Designing a minibinder against an alphaproteobacterial ATPase

How can a helical protein grip a surface that mixes oily and charged groups? This site, on an ATPase from Alphaproteobacteria, consists of beta strands and flexible-looking loops, where leucines and valines lie among threonines, arginines and carboxylates. A binder must cover the nonpolar patches without stranding polar groups that would otherwise enjoy water.

Target sequence: MQTDQIDDHAVMLTGSTLVISRWLPGPAERIWRYLTDSELRRKWLAAGEMEPVAGSALELVWRNDELSHSGDRRPEGFAEEQRMESRVIAIDPPRLLTIGWGAGDVTFELREEGERVLLTLTHRGLDDPRDRLMTASGWHMHLDILVSEANGEPPASFWSGWVKLRDDYARRLNA

Starting binder, 69 residues: SEDDRILKAIFILMLTAHPEVEEQYPKLLMEVVSEQVKKKIEKGAPLSEILDFLERVKKVLEEVRRLKQ

Folding the sequences together gives this model.
Amino acid sequence: MQTDQIDDHAVMLTGSTLVISRWLPGPAERIWRYLTDSELRRKWLAAGEMEPVAGSALELVWRNDELSHSGDRRPEGFAEEQRMESRVIAIDPPRLLTIGWGAGDVTFELREEGERVLLTLTHRGLDDPRDRLMTASGWHMHLDILVSEANGEPPASFWSGWVKLRDDYARRLNA
Amino acid sequence: SEDDRILKAIFILMLTAHPEVEEQYPKLLMEVVSEQVKKKIEKGAPLSEILDFLERVKKVLEEVRRLKQ
């Protein structure tokens, strides 16, 4: 098996554990800032000040309209802003960050290979089948934006991109 | 195939594992294997298909061990 041929898609390893991986331009310290700095993280995921210490609380704040191009409308039923209380569970800069996520957690791991960094995201505690689709398609869309931001390229628009991914994952996860 | 995607994801995860989380992966691997074998049994897969899957899991683990030396 070769790491150069990474599939961009999320994989449900079990009914409750999701993994998704992406190559990013290095070094790892640069990508680490996109995970830990509120202003950089809001460019692809969510704002929220984070102390780099296990046990510290943080509140993640999503505003996905800000990740969307002009004219790309938020689907009905979604709020302009979503908030989630979290905390740092484990941290080892610049390689490991685990944060709380509802009843579960999300782990980001960074591994340098040459001038690239492999980010691997593991989301545990997806026990409710209804959350799998939304979580898989959400991470995929957010990570697509991160890849573009880290490469200095204009990202795709969040809402329209997400809708397409949701439909794709609905087929993929029911197959 | 679904098996191919799962096995590749396990390979990447275990190859890149940070020491603080590496100890969790034997349990995760057992859950993955158990769930996939259960699926195959429920679909009426022949024993040869199940054995082939288990051999592929073994090969993934051997390759991870080799690359982490």
């Amino acid at each position: 098996m070769q790491t150069d041929q990474i599939d961009d898609h999320a994989v449900m390893l079990t009914g409750s554990t999701l993994v998704i991986s992406r190559w990013l331009p290095g070094p790892a310290e640069r990508i680490w800032r996109y995970l830990t700095d509120s202003e950089l993280r809001r460019k692809w995921l969510a704002a929220g000040e984070m102390e780099p210490v296990a046990g510290s609380a943080l509140e993640l704040v999503w505003r996905n309209d800000e990740l969307s191009h002009s004219g790309d409308r938020r689907p009905e039923g979604f709020a302009e802003e979503q908030r989630m209380e979290s905390r740092v569970i484990a941290i080892d800069p610049p390689r490991l960050l685990t944060i709380g996520w509802g009843a579960g957690d999300v782990t980001f791991e960074l591994r340098e290979e040459g001038e690239r960094v492999l980010l691997t995201l593991t989301h545990r505690g997806l026990d409710d089948p209804r959350d799998r689709l939304m979580t898989a398609s959400g991470w995929h869309m957010h990570l697509d934006i991160l890849v573009s931001e880290a490469n200095g390229e204009p990202p795709a628009s969040f809402w329209s991109g997400w809708v397409k991914l949701r439909d794709d994952y609905a087929r993929r996860l029911n197959a | 195939s679904e098996d191919d995607r799962i096995l590749k994801a396990i390979f990447i995860l275990m190859l890149t594992a940070h020491p603080e989380v590496e100890e969790q992966y034997p349990k995760l691997l057992m859950e993955v294997v158990s769930e996939q074998v259960k699926k195959k049994i429920e679909k009426g897969a022949p024993l040869s298909e199940i054995l082939d899957f288990l051999e592929r899991v073994k090969k993934v683990l051997e390759e991870v061990r080799r690359l982490k030396q």

Every structure and outcome here comes from a model's prediction, and none from experiment. Each mutant is compared with the parent, the best design so far.

Q: Binder Leu15, on helix 1, grazes target Thr3 and Arg111. What does L15I do?

A: Predicted binding is improved, and this mutant becomes the parent. The backbone of Ile15 hydrogen bonds to target Arg111, and binder Leu28 gains contact with target Leu13. The branched side chain may seat the helix a little differently.

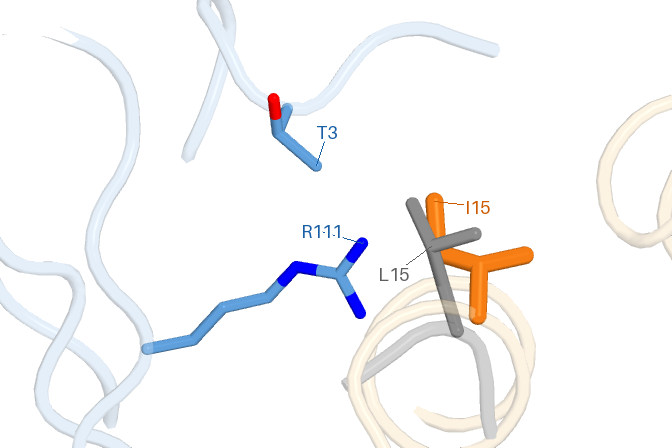
L15I with target Thr3 and Arg111; close-ups show the old side chain in gray, the new in orange and target residues in blue. In every panel, a dashed line is a polar contact in that particular model; a bond that most other predictions lack is treated as absent in the text.

Q: The binder's own Leu13, on helix 1, rests against target Val19. How does L13W fare?

A: It is expected to be a weaker binder. Trp13 meets target Leu13 instead, while binder Tyr25 loses its hydrogen bond to target Glu109 and binder Leu28 loses its packing. The bulky ring probably displaces its neighbors.

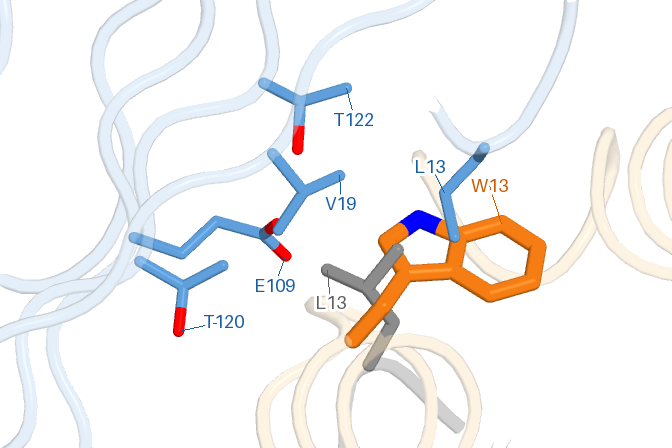
L13W with target Leu13, Val19, Glu109, Thr120 and Thr122.

Q: Binder Leu7, on helix 1, has no lasting target contact. What follows from L7Q?

A: Predicted binding is sharply reduced. Gln7 only brushes target Met1, and binder Val21 and Leu28 lose contacts with target Leu96 and Leu13, respectively. Leu7 may support the binder's fold in a way polar glutamine cannot.

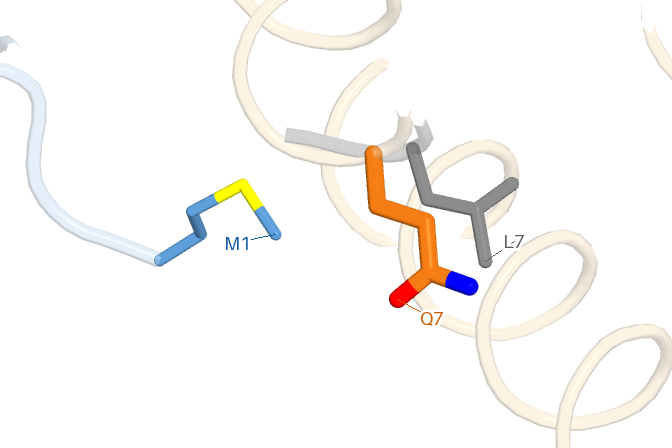
L7Q with target Met1.

Q: Binder Lys8, on helix 1, hydrogen bonds to the backbone of target Gln5. What about K8Q?

A: Predicted binding is essentially unchanged, so the parent stays. Gln8 lies against target Met1 and bonds to the backbone of target Gln2, apparently an even trade.

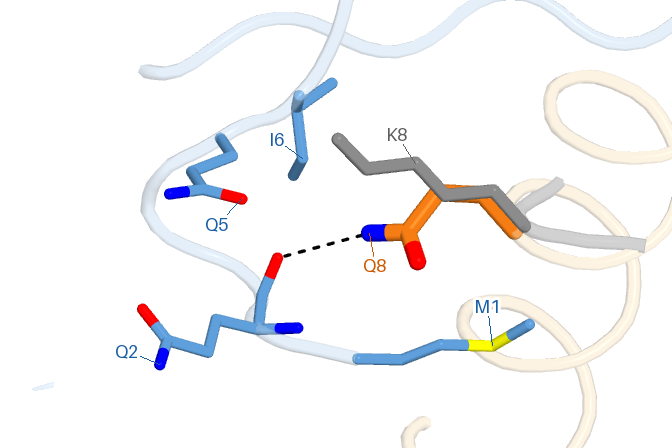
K8Q with target Met1, Gln2, Gln5 and Ile6.

Q: Return to binder Leu13, which touches target Val19. How does its isomer perform in L13I?

A: This mutant is far less likely to bind, by the model. Ile13 still touches Val19, so the contacts do not explain the drop. Together with the tryptophan result, it suggests that leucine's particular shape matters.

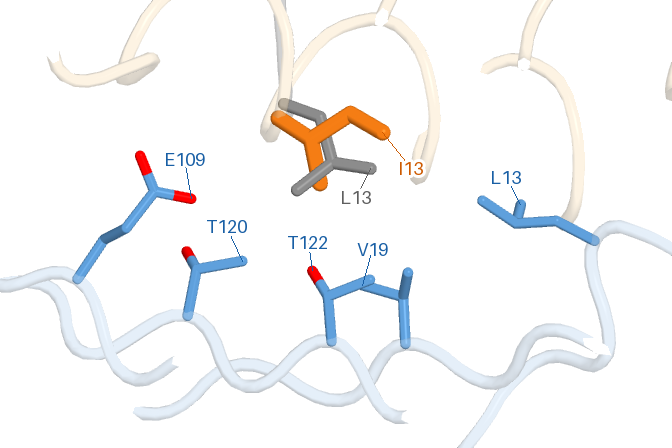
L13I with target Leu13, Val19, Glu109, Thr120 and Thr122.

Q: Binder Pro19 begins helix 2 and lightly contacts target Arg95. What happens with P19M?

A: It is predicted to impair binding severely. Met19 finds no steady partner, and binder Leu13 and Glu20 slip off target Val19 and Leu96, respectively. Proline's rigidity may set the turn between the helices.

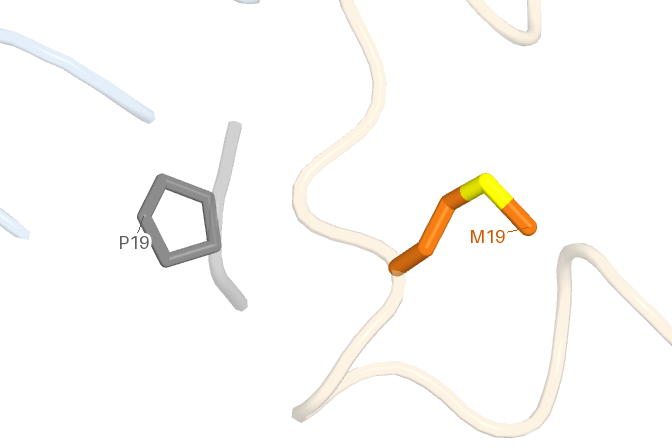
P19M, with the old binder laid onto the new pose and no target residue near enough to draw.

Q: Binder Lys8 bonds to target Gln5, and binder Leu28, on helix 2, lies against target Leu13 and Thr17. What do K8E and L28M do together?

A: Predicted binding is greatly reduced, and the model cannot place the binder with confidence. Either the charge reversal or the reshaped nonpolar side chain could be responsible.

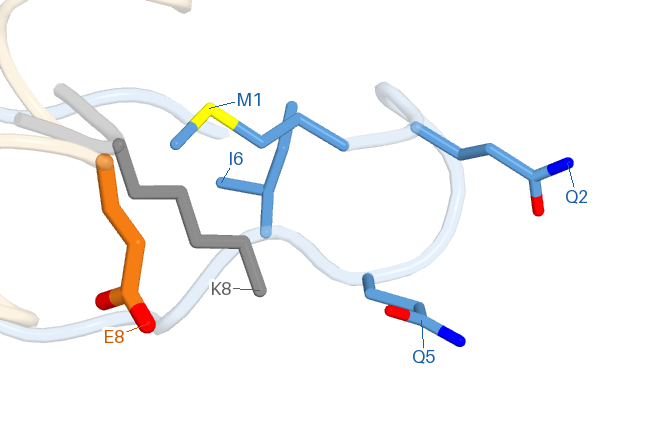
K8E, with the mutant laid onto the parent's pose, beside target Met1, Gln2, Gln5 and Ile6.

Q: Binder Val21, on helix 2, touches target Leu96, while Leu28 covers target Leu13 and Thr17. What comes of V21F with L28S?

A: The pair is expected to make a much weaker binder, with no reliable bound arrangement. One replacement adds bulk and the other removes it, and this mutant cannot separate their effects.

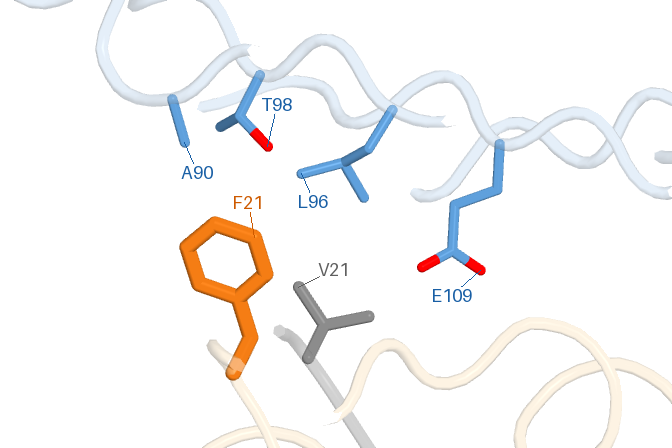
V21F with target Ala90, Leu96, Thr98 and Glu109.

Q: Binder Arg5, on helix 1, sits near the like-charged target Arg172, and binder Val32, on helix 2, touches target Leu13. How do R5K and V32I fare?

A: Predicted binding falls steeply. Lys5 keeps the charge clash, and Ile32 reaches target Thr14 as well as Leu13. Meanwhile binder Leu13 leaves target Val19, and binder Leu28 leaves target Leu13. The helices may shift, though neither replacement can be singled out.

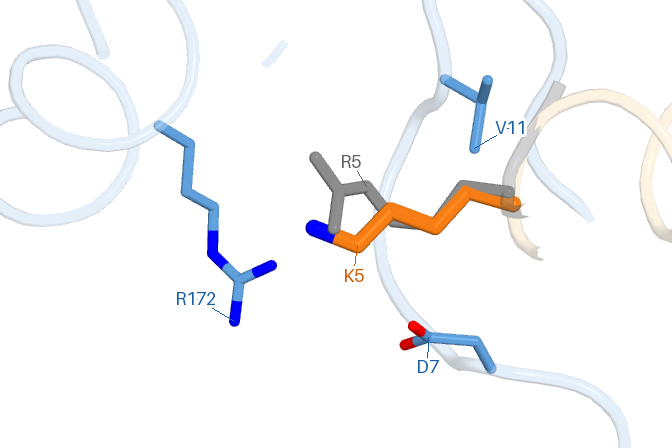
R5K with target Asp7, Val11 and Arg172.

Q: What does L28S do alone, replacing the binder leucine that meets target Leu13 and Thr17?

A: The mutant is much less likely to bind, by the model, which again finds no convincing placement. Small, polar serine probably removes packing that supports the interface or the binder's fold. This could suffice to explain the V21F pair, leaving phenylalanine's effect unknown.

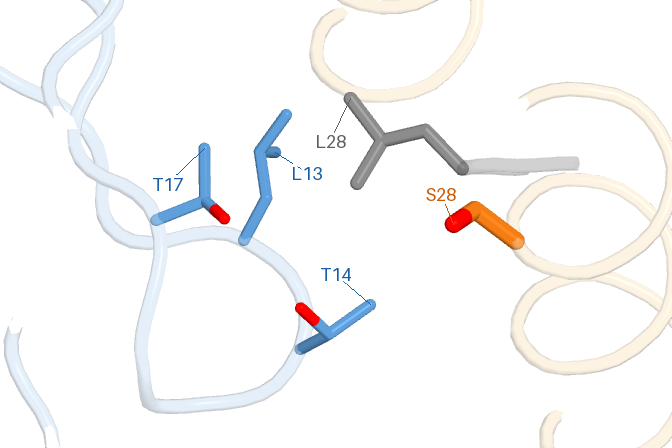
L28S with target Leu13, Thr14 and Thr17.

Q: Binder Val60, on helix 3, makes no consistent target contact in the parent. What does V60I bring?

A: Predicted binding stays about level, and the parent is kept. Ile60 just grazes target Met1, seemingly too little to matter.

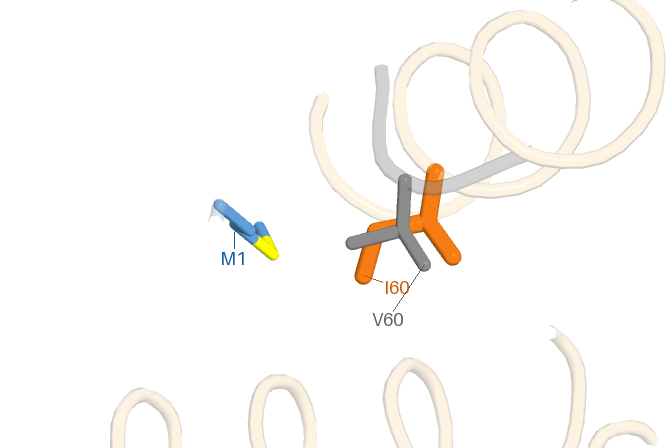
V60I with target Met1.

Q: Binder Glu20 and Val21, early in helix 2, both touch target Leu96. What is the effect of E20L with V21N?

A: The pair is predicted to improve binding, and this mutant becomes the parent. Leu20 covers target Leu96, and Asn21 hydrogen bonds to target Glu109. Binder Ile12 gains target Leu118 and binder Thr16 bonds to target Thr120, although binder Leu13 and Leu28 lose contacts with target Val19 and Leu13. Plausibly, leucine suits the oily patch and removes a negative charge near target Asp92, while the amide suits the carboxylate. The credit cannot be divided.

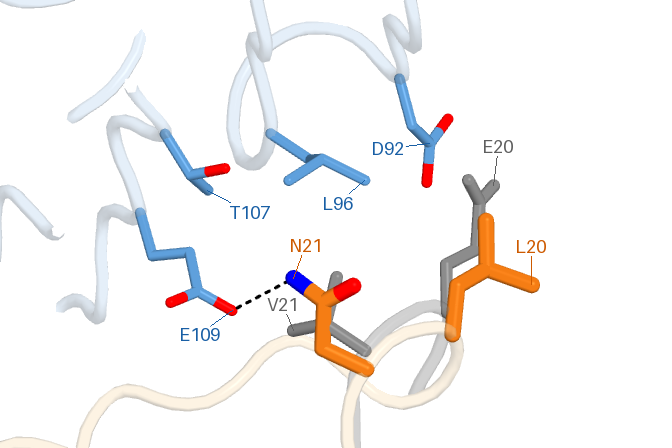
V21N and E20L with target Asp92, Leu96, Thr107 and Glu109.

Q: Binder His18, in the loop after helix 1, hydrogen bonds to target Asp92, touches Arg95 and Leu96, and bonds through its backbone to Glu109. What about H18D?

A: Predicted binding is reduced. Asp18 keeps the backbone bond and forms a salt bridge with target Arg95, but it puts negative charge beside Asp92 and loses that hydrogen bond. The cost seems to outweigh the gain.

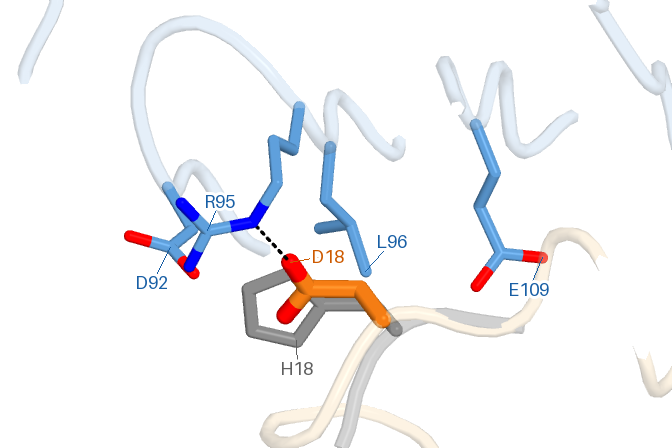
H18D with target Asp92, Arg95, Leu96 and Glu109.

Q: Binder Phe11, on helix 1, lies against target Met1 and Thr3, while binder Leu67, on helix 3, has no stable target contact. What do F11K and L67K do?

A: A weaker binder is expected. Neither lysine engages the target steadily, and the binder loses contacts including Ile12 with target Leu118 and the Thr16 bond to target Thr120. Losing the aromatic ring is a plausible cause, but L67K may contribute.

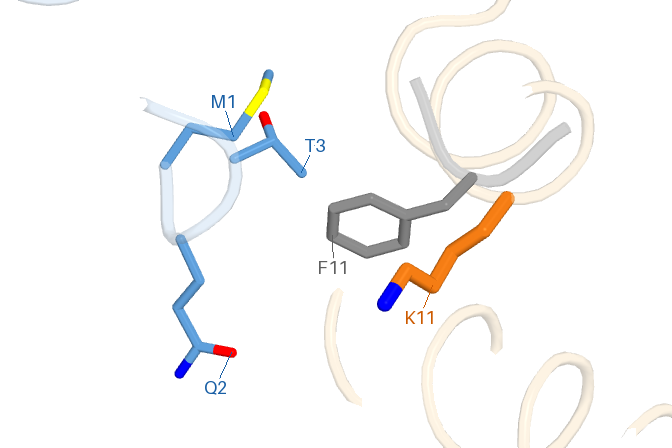
F11K with target Met1, Gln2 and Thr3.

Q: On helix 1, binder Ala9 touches target Val11, and binder Thr16 meets target Leu118 and hydrogen bonds to Thr120. How do A9L and T16L fare?

A: They are predicted to impair binding heavily, leaving no dependable bound structure. Both add bulk against the strands, and Leu16 lacks threonine's hydroxyl. Crowding or the missing bond could be to blame.

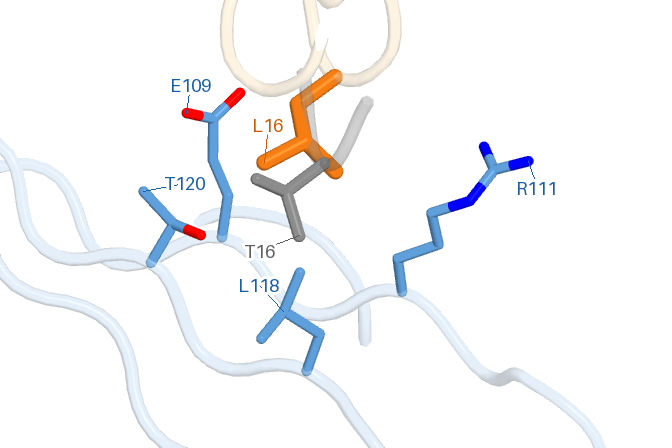
T16L with target Glu109, Arg111, Leu118 and Thr120.

Q: Binder Lys8 contacts target Met1 and Gln5, and binder Ile15 contacts target Thr3 and Arg111, with a backbone bond to the latter. What results from K8Q with I15L?

A: Predicted binding is about the same, and the parent stands. Gln8 keeps the bond to Gln5's backbone. Leu15 retains only packing on Arg111, while binder Ile6 and Tyr25 gain packing on target Leu13 and Glu109, respectively. Isoleucine's earlier advantage may therefore depend on its surroundings.

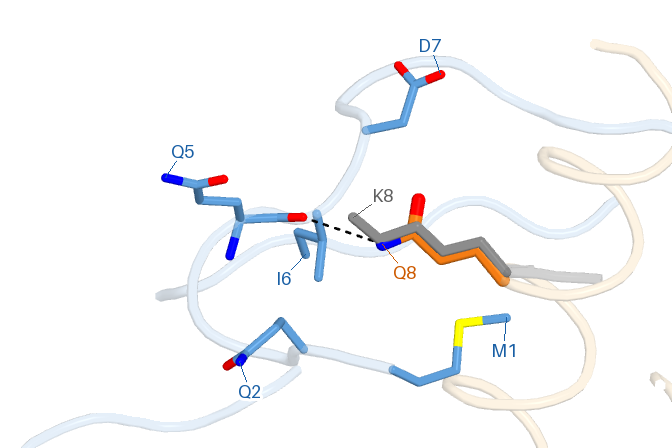
K8Q with target Met1, Gln2, Gln5, Ile6 and Asp7.

The best design overall carries L15I, E20L and V21N. Its predicted binding is improved over the start, and its interface is modelled with confidence.

Final sequence: SEDDRILKAIFILMITAHPLNEEQYPKLLMEVVSEQVKKKIEKGAPLSEILDFLERVKKVLEEVRRLKQ

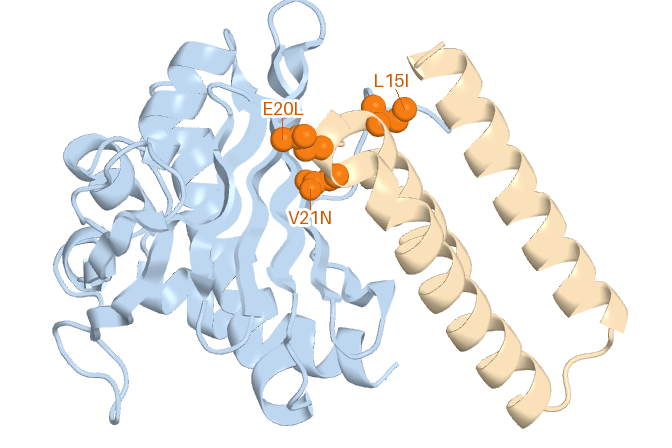
The final complex, with the target in pale blue, the binder in pale orange and side chains differing from the start as orange spheres.

What does this target want? The predictions favor a nonpolar helix 1 face, with binder Phe11 and Ile12 against the target's N-terminal segment, leucine at 13, and isoleucine or, in some settings, leucine at 15 beside target Arg111. They favor keeping small Ala9 at target Val11 and Thr16's hydroxyl at target Thr120, though these were only replaced together. Binder position 8 accepts lysine or glutamine.

Around the turn, they favor binder His18 at target Asp92, Leu20 on target Leu96, and neutral hydrogen-bond donors, Asn21 and Tyr25, at target Glu109. Binder Leu7, Pro19 and Leu28 appear worth keeping even without firm target contacts in the final design. The predictions disfavor negative charge near target Asp92, extra bulk or beta branching at binder position 13, and polar side chains at binder positions 7 and 28.